Engineer: The target is a bacterial pseudouridine synthase RsuA/RluA-like domain-containing protein.

Target sequence: MKILYEDNHLIAVYKSAGILVQKGSPPAGGEGHDDDTLYWQVKMFIKERDKKPGNVFLGILHRLDRPVSGIILFAKTSKGAARLSEQFRNRTVKKIYHAVVKGKIKPLSGALVHHLQKNEIENKSEVVKEGDLAELCYKTLKSGRKYSLLKIELKTGRFHQIRVQLAVTGYPIVGDAKYGSKEKIDDGSILLSATEITFKTATTGELKTIKMDYPSHWNKKIRD

Starting binder sequence: DDEDFYDLLKWLELLAEKFSKSDNPDVRKMAEKIKAFLAKMKKEGKTPAGRKALVEEFEEEFGKDNDLGKTFAEVWPDDMNPV

Here is the predicted structure of the unmutated complex.
């Protein structure tokens, strides 16, 4: 378990690609807990570390896709859950991602604005005329002959937002076969990582930024 | 501190309303559990010690294996979605 930040109310951990944050409730997500989810692993980690004989409260504040890596924030207390979930609902949490796409996106920096709708049958998002507003800003940090590294700031948090918005613009994320990438990565990941989150702490309301680098093994792709 | 109690109260009122409108009957059952706890908070939360005890009771009860976290993720689609 890689812990990136912890206080009395909150814990942030690194999510590796290939793990789910949490399964849904029955009947949609099956019955009981599932020990291959990050949510369950964090609960059990706290229980064992702190020698808690009873239940461990852990509040889910947001999720990352199974093939996506990066920073994920959980609430350890009801106060943390209440105060942080409000920030997510009001979109006052700043969320930064890094992605590797095939090609050189033009312009090199800008905003993508679409309306999205979830296709429940195919479990993917689609751009539609009337749907949920989806907005992100991006900046190209470097480009090689085949690939570009993007820094992305989310303004909204719609289902598969980054994946679909980049794909419909002509630049699917490397590994993202669901949205048109011709490349598959052996571990089932896509080259998208949550690398920075800024929020107000539950105790004092002071701004806190948690930051990490994108996965170093991406550098082979970026050089090409 | 009474902030914990009133933060929890406000949050549970929002959750009860949202969960009660779900098409999933298991989510609606959780809404009824939350409404029952809200009623307890309003009846028994008259003193600072009682309010502190109620916050602790909430976290113990709703930290069980069928806990709120699983239900919350299913119902709150905006800004909790994987992006």
């Amino acid at each position: 378990m890689k812990i990136l930040y912890e206080d009395n109310h909150l814990i942030a951990v690194y999510k590796s690609a290939g793990i789910l944050v949490q399964k849904g409730s029955p009947p949609a997500g099956g019955e009981g807990h599932d020990d291959d989810t990050l949510y369950w692993q964090v609960k059990m980690f706290i229980k064992e570390r702190d020698k808690k004989p009873g239940n461990v409260f852990l509040g889910i504040l947001h999720r990352l896709d199974r093939p996506v890596s990066g920073i994920i924030l959980f609430a350890k207390t009801s106060k943390g859950a209440a105060r942080l979930s409000e920030q997510f609902r009001n979109r006052t949490v700043k969320k930064i991602y890094h992605a590797v796409v095939k090609g050189k996106i033009k312009p090199l920096s800008g905003a993508l604005v679409h309306h999205l709708q979830k296709n429940e049958i195919e479990n993917k998002s689609e751009v539609v005329k009337e749907g949920d507003l989806a907005e992100l800003c991006y900046k190209t940090l470097k480009s090689g002959r085949k690939y570009s590294l993007l820094k992305i700031e989310l303004k909204t948090g719609r289902f598969h937002q980054i994946r679909v918005q980049l794909a419909v613009t002509g630049y699917p994320i490397v590994g993202d076969a669901k949205y048109g990438s011709k490349e598959k990565i052996d571990d089932g990941s896509i080259l998208l990582s949550a690398t920075e989150i800024t929020f107000k702490t539950a105790t004092t309301g002071e701004l806190k930024t948690i930051k990490m680098d994108y996965p170093s093994h991406w550098n082979k792709k970026i050089r090409d | 501190d009474d902030e914990d109690f009133y933060d929890l109260l406000k949050w549970l009122e929002l959750l009860a309303e949202k969960f009660s409108k779900s098409d999933n009957p298991d989510v609606r059952k959780m809404a009824e559990k939350i409404k029952a706890f809200l009623a307890k908070m309003k009846k028994e939360g008259k003193t600072p010690a009682g309010r502190k005890a109620l916050v602790e009771e909430f976290e113990e009860e709703f930290g069980k294996d069928n806990d709120l976290g699983k239900t919350f993720a299913e119902v709150w689609p905006d800004d909790m979605n994987p992006v």

Every structure and effect discussed here is predicted, and none comes from measurement.

What happens with phenylalanine in place of Leu8, in the binder's first helix?

Analyst: Leu8 only grazes the target's Ser78. The variant is predicted to bind more weakly, so the starting design remains the baseline. The ring rests against Ser78 and binder Asp4 gains a salt bridge to target Arg83, but binder Glu3 loses its bridges to target Lys79 and Arg83. A backbone hydrogen bond from binder Asp79 to target Gly157 also goes. The extra bulk may shift the helix.

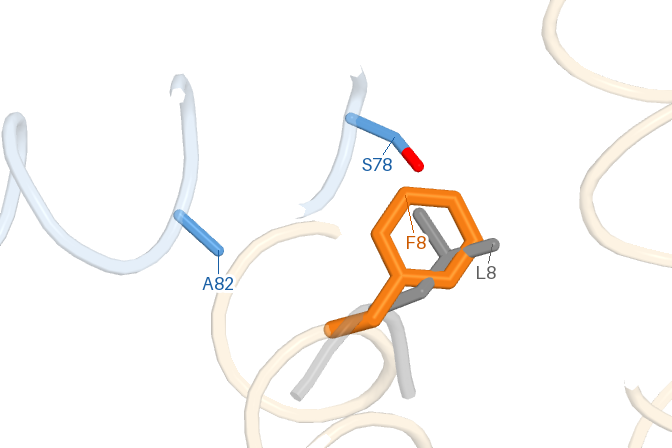
Phenylalanine in place of Leu8 near target Ser78 and Ala82, with the old side chain gray, the new one orange and target residues blue. Each close-up shows one of several predicted models, with close polar atoms joined by dashes; the text counts only contacts that most of the models share.

Engineer: And glutamine in place of Asp65, in the loop between the binder's third and fourth helices?

Analyst: Asp65 has no lasting contact with the target. The substitution is predicted to be harmless but no help, and is not kept. Glutamine brushes target Lys43, while contacts with target Gln22, Gly157 and Arg158 drop away elsewhere at no apparent net cost.

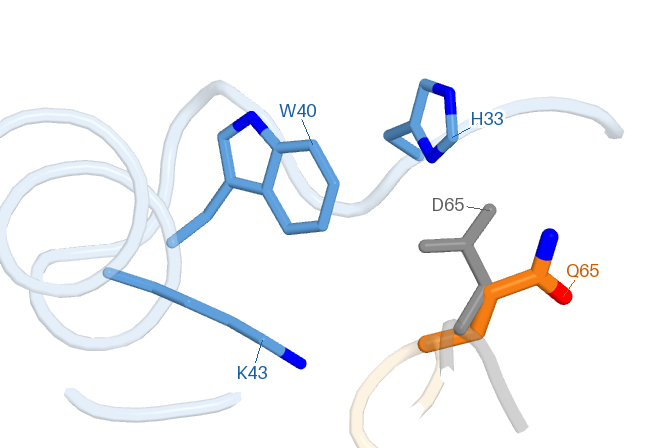
Glutamine in place of Asp65, with target His33, Trp40 and Lys43.

Engineer: What about alanine in place of Lys70, in the binder's fourth helix?

Analyst: Lys70 lies against target Gln22. This variant outperforms the start in silico and becomes the baseline. Alanine sits against target Ser25 and Pro26 instead. A methyl group probably fits beside this loop more easily than a long, flexible, charged chain.

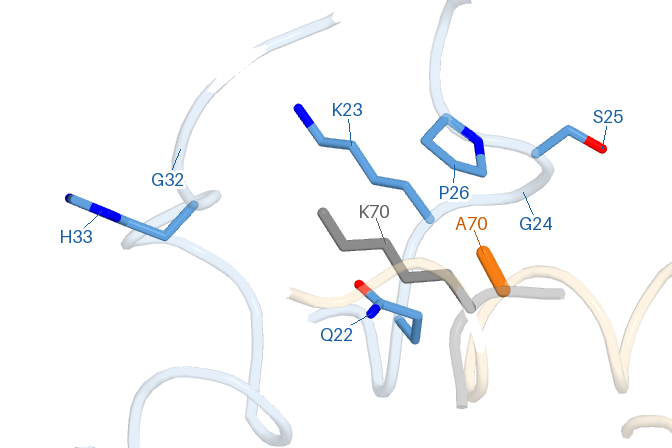
Alanine in place of Lys70, with target Gln22 through Pro26, Gly32 and His33.

Engineer: How does phenylalanine in place of Trp76 fare, in the binder's tail?

Analyst: Trp76 leans on target Arg89. The variant is about level by the score, and the baseline stays. Phenylalanine holds no steady target contact, while binder Asp4 settles against target Lys79. The large indole ring seems dispensable.

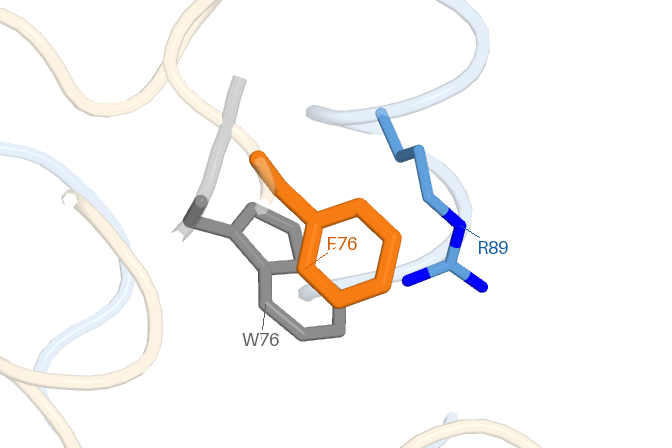
Phenylalanine in place of Trp76, beside target Arg89.

Engineer: Further along the tail, what does aspartate in place of Asn81 do?

Analyst: Asn81 makes glancing contact with target Arg63. The substitution is predicted to be harmful and is dropped. Aspartate lies against target Phe159, with no salt bridge to Arg63. Partly burying an unpaired charge could be the cost, though the contacts alone don't settle it.

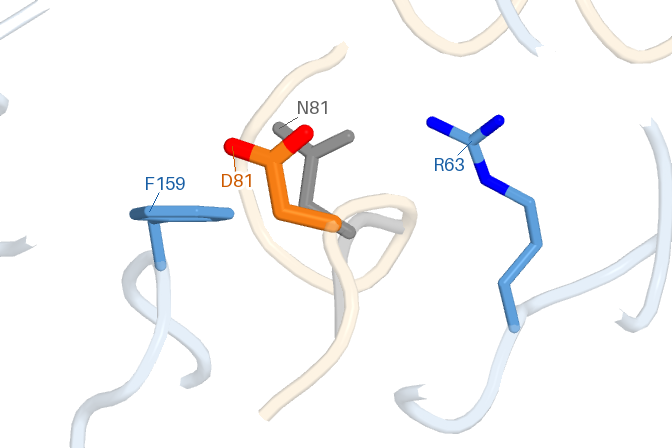
Aspartate in place of Asn81, with target Arg63 and Phe159.

Engineer: What about tyrosine in place of Trp11, in the first helix?

Analyst: Trp11 covers target Phe57, Ala81 and Ala82. Predicted binding is about the same, so tryptophan stays. Tyrosine keeps the alanines but loses Phe57, while binder Asp7 and Leu14 gain contact with target Arg83 and Arg89, respectively. Those gains may offset the smaller ring.

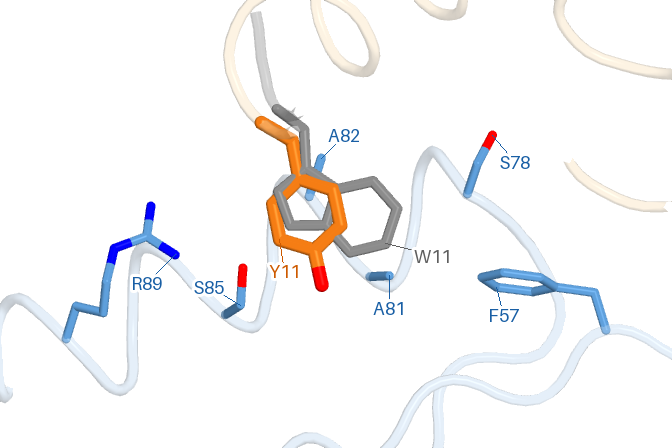
Tyrosine in place of Trp11, with target residues including Phe57, Ala81, Ala82 and Ser85.

Engineer: And tyrosine in place of Trp76, in the tail?

Analyst: The baseline's tryptophan still rests on target Arg89. This variant performs about equally in silico and is not adopted. Tyrosine only skims Arg89, while binder Asp4, Asp7 and Phe72 pick up contacts with target Lys79, Arg83 and Ser85, respectively. The choice of aromatic ring appears to matter little here.

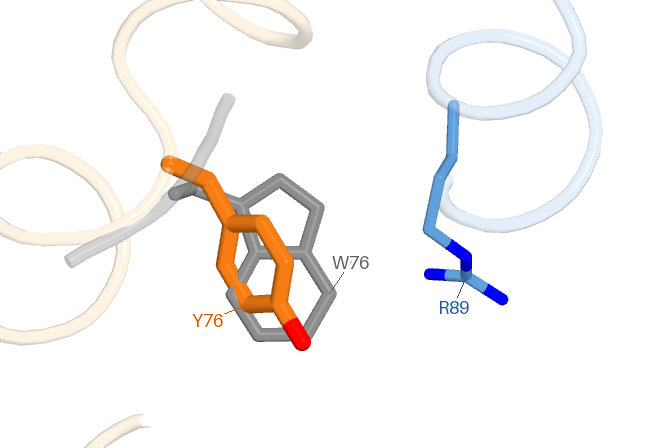
Tyrosine in place of Trp76, beside target Arg89.

Engineer: Suppose the binder has lysine in place of Trp11 together with tyrosine in place of Val55, in the third helix?

Analyst: Trp11 lies over target Phe57, Ala81 and Ala82, and Val55 just reaches target Ser78. The pair is far inferior by the score and is rejected. The binder has no reliable modelled placement, so new contacts can't be described. A charge on a nonpolar patch, crowding by tyrosine, or both could be responsible.

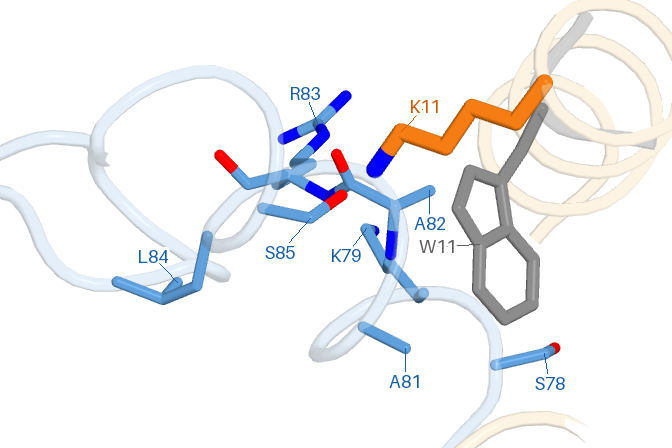
Lysine in place of Trp11, with the variant laid onto the earlier design's pose near target Ser78, Ala81, Ala82 and Ser85.

Engineer: What comes of tyrosine in place of Glu59, in the third helix?

Analyst: Glu59 fits against target Phe57, Thr77 and Ser78, hydrogen bonding to the serine's backbone and side chain. The substitution is predicted to destabilize the complex greatly, so glutamate stays. Tyrosine merely brushes target Ser78 and Lys79. Binder Phe58 loses target Phe57 and Ser78, and binder Glu60 loses a hydrogen bond to target Asn55, although new contacts form at target Pro26. The carboxylate probably anchors this helix in a way a bulky phenol cannot.

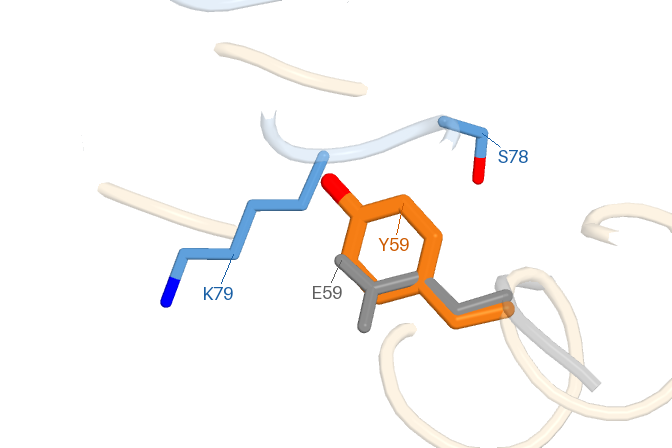
Tyrosine in place of Glu59, with the old binder laid onto the new pose near target Ser78 and Lys79.

Engineer: And asparagine in place of Gly69, in the fourth helix?

Analyst: Gly69 has only faint contact with target Tyr39 and Ile60. The variant is predicted to bind much more tightly and becomes the baseline. Asparagine hydrogen bonds to the backbone of target Leu58 and Ile60 and nestles against Gly59 and Ile60. Its amide likely fills a gap and satisfies exposed backbone groups, outweighing a lost salt bridge between binder Asp79 and target Arg91.

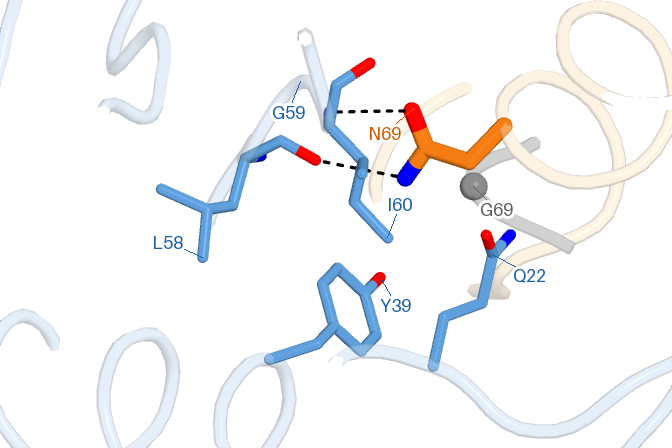
Asparagine in place of Gly69, with target Gln22, Tyr39, Leu58, Gly59 and Ile60.

Engineer: What does leucine in place of Phe62 do, in the third helix?

Analyst: Phe62 lightly touches target Phe57. The variant underperforms badly in silico and is set aside. Leucine makes fuller contact with Phe57, but binder Phe58 loses that ring, and binder Glu3 loses its salt bridges to target Lys79 and Arg83. Other contacts form with target Lys43, Ser78 and Arg83. Phe62 may brace the binder's helices, which would make it important despite its slight target contact.

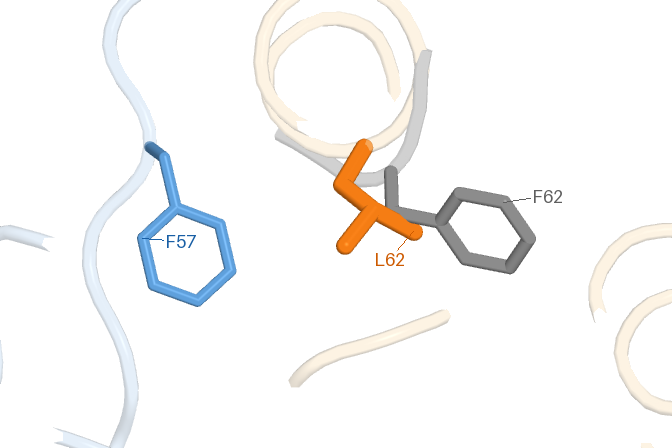
Leucine in place of Phe62, beside target Phe57.

Engineer: How about phenylalanine in place of Trp11, plus isoleucine in place of Asn66 in the loop before the fourth helix?

Analyst: Here Trp11 contacts target Ala81 and Ala82, and Asn66 rests on target Tyr39. Together the substitutions are predicted to be very harmful, and neither is kept. Phenylalanine retains the alanines, but isoleucine finds no stable partner. Binder Phe62 takes over from Phe58 at target Phe57, and binder Glu60 loses a hydrogen bond to target Asn55. The earlier tolerance of tyrosine at position 11 casts suspicion on the loop change, but neither substitution is isolated.

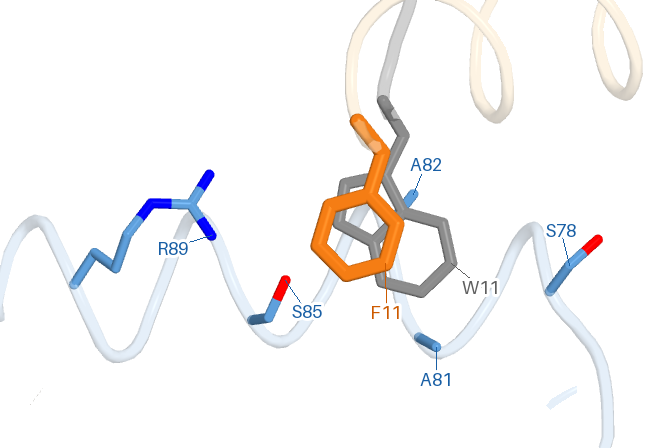
Phenylalanine in place of Trp11, with target Ser78, Ala81, Ala82, Ser85 and Arg89.

Engineer: What about aspartate in place of Glu59, with threonine in place of Asn81?

Analyst: Glu59 holds target Phe57, Thr77 and Ser78, while Asn81 now lies along target Arg158 and Phe159. The variant is predicted to bind far more weakly, so the baseline stands. Aspartate still hydrogen bonds to Ser78 but loses the bond to its backbone and the surrounding packing. Threonine keeps only Phe159. Binder Phe58 also leaves target Phe57, though hydrogen bonds appear at target Tyr39 and Lys43. Aspartate may be too short for the site, but threonine could share the blame.

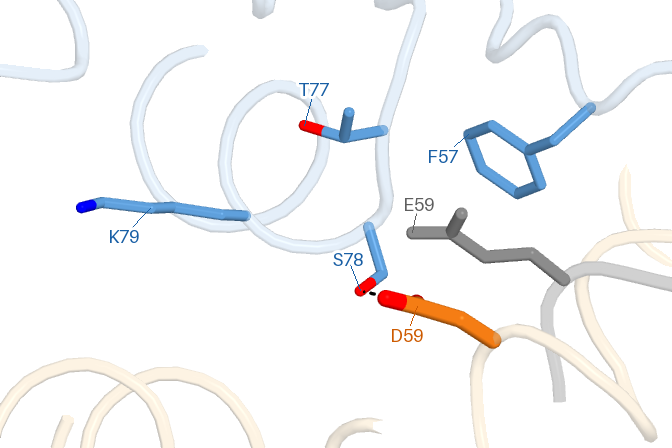
Aspartate in place of Glu59, with target Phe57, Thr77, Ser78 and Lys79.

Engineer: In the tail, what happens with tyrosine in place of Met80 and aspartate in place of Pro82?

Analyst: Met80 touches target Ile60 and Leu61, and Pro82 sits against target Arg63, Leu64, Asp65 and Phe159. The pair is roughly tied with the baseline by the score and is not carried forward. Tyrosine keeps methionine's contacts and adds a hydrogen bond to the Ile60 backbone. Aspartate forms a salt bridge with Arg63, but loses Phe159 and approaches the like charge of target Asp65. The tail's backbone bonds to target Arg63 and His160 survive, and the side-chain gains and costs may cancel.

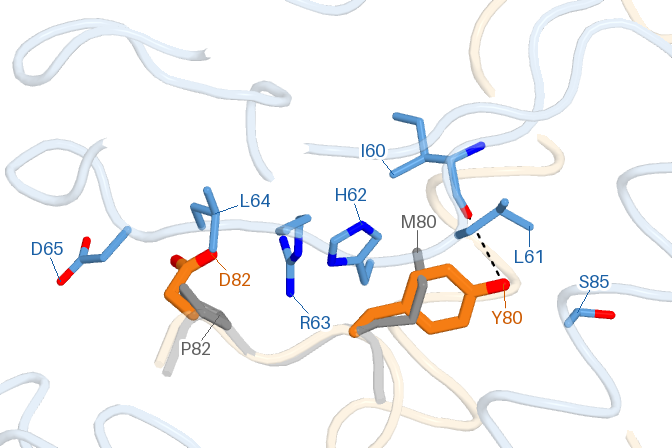
Aspartate in place of Pro82 and tyrosine in place of Met80, with target Ile60 through Asp65 and Ser85.

Engineer: And threonine in place of Asp67, in the fourth helix, combined with phenylalanine in place of Trp76?

Analyst: Asp67 has no persistent target contact, and Trp76 lies on target Arg89. This variant is superior by the score, and both substitutions enter the baseline. Threonine grazes target Pro26, phenylalanine keeps Arg89, and binder Met80 gains packing against target His62 and Arg63. Phenylalanine alone was neutral on an earlier baseline, so an uncharged residue near Pro26 may be what helps, though threonine is never seen alone.

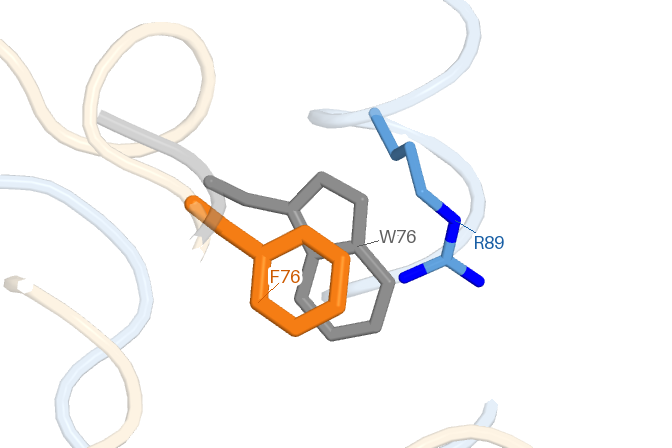
Phenylalanine in place of Trp76, next to target Arg89.

Engineer: What does lysine in place of Asp79 do, in the tail?

Analyst: Asp79 rests against target Arg89. The substitution is predicted to destabilize the complex and is dropped. Lysine touches target Phe88 as well as Arg89, but its positive charge is probably unwelcome beside the arginine.

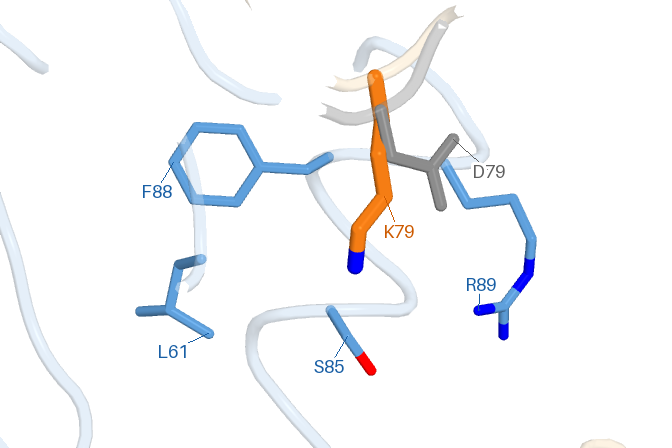
Lysine in place of Asp79, with target Leu61, Ser85, Phe88 and Arg89.

Engineer: And threonine in place of Asp79?

Analyst: Again the aspartate starts against target Arg89. Predicted binding is essentially unchanged, so aspartate stays. Threonine reaches target Phe88 and Arg89, while binder Met80 loses target His62. Since neutral threonine touches the same residues as lysine without the penalty, lysine's charge or length is its likely problem.

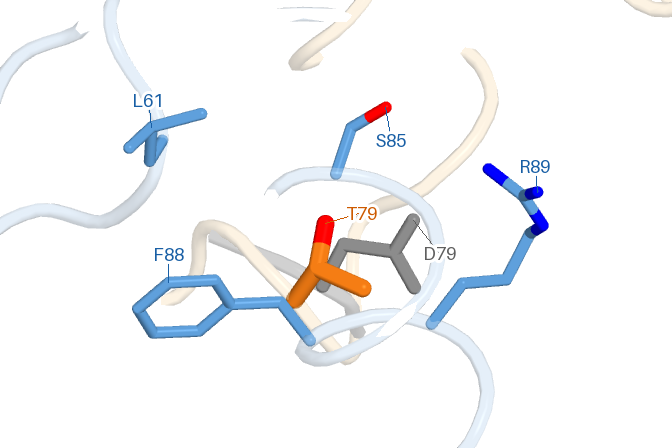
Threonine in place of Asp79, with target Leu61, Ser85, Phe88 and Arg89.

Engineer: What about isoleucine in place of Lys64, at the end of the third helix?

Analyst: Lys64 lies alongside target Asn55. The variant is far inferior by the score, and lysine is retained. Isoleucine gives up Asn55, and its backbone hydrogen bonds to target Lys43. That exchange hardly explains so large an effect, but a branched, nonpolar side chain may suit this helix end poorly.

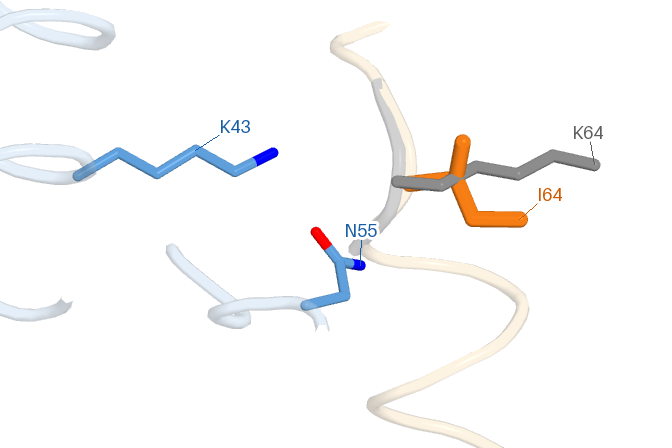
Isoleucine in place of Lys64, with target Lys43 and Asn55.

Engineer: Which design comes out best overall?

Analyst: The one with threonine in place of Asp67, asparagine in place of Gly69, alanine in place of Lys70 and phenylalanine in place of Trp76. It is predicted to bind far more tightly than the start, and its interface is modelled with confidence.

Final binder sequence: DDEDFYDLLKWLELLAEKFSKSDNPDVRKMAEKIKAFLAKMKKEGKTPAGRKALVEEFEEEFGKDNTLNATFAEVFPDDMNPV

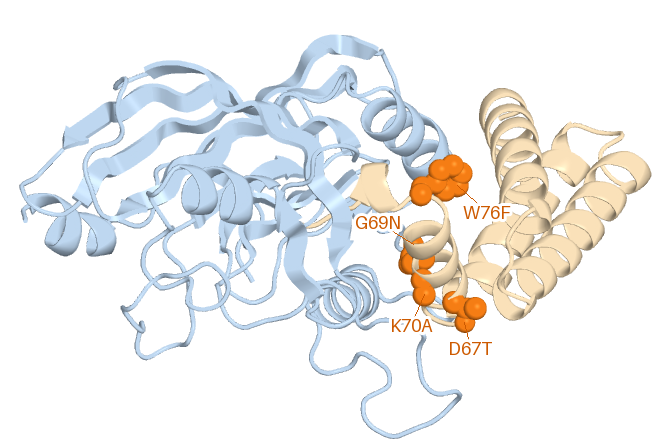
The whole final complex, with the target pale blue, the binder pale orange and the side chains that differ from the start as orange spheres.

Engineer: So what does this target want from a binder?

Analyst: The predictions favor polar side chains that reach the target's backbone: binder Glu59 at target Ser78, and binder Asn69 at target Leu58 and Ile60. They also favor an aromatic residue at binder position 11, over target Ala81 and Ala82, and small, uncharged residues near target Pro26, at binder position 70 and possibly 67. Binder Phe58 lies on target Phe57, a contact that several much inferior variants lose.

In the best model, binder Glu3, Asp4 and Asp7 pair with target Lys79 and Arg83. The tail's Met80, Pro82 and Val83 combine nonpolar packing with backbone hydrogen bonds to target Arg63 and His160 through Ile162. Binder position 76 accepts any of the aromatic rings tried, and position 79 accepts aspartate or threonine.

On the binder, the predictions argue against phenylalanine at 8, tyrosine at 59, leucine at 62, isoleucine at 64, lysine at 79 and aspartate at 81. Shortening Glu59, putting a charge at 11 and making Asn66 nonpolar also look risky, though each appears only alongside another substitution.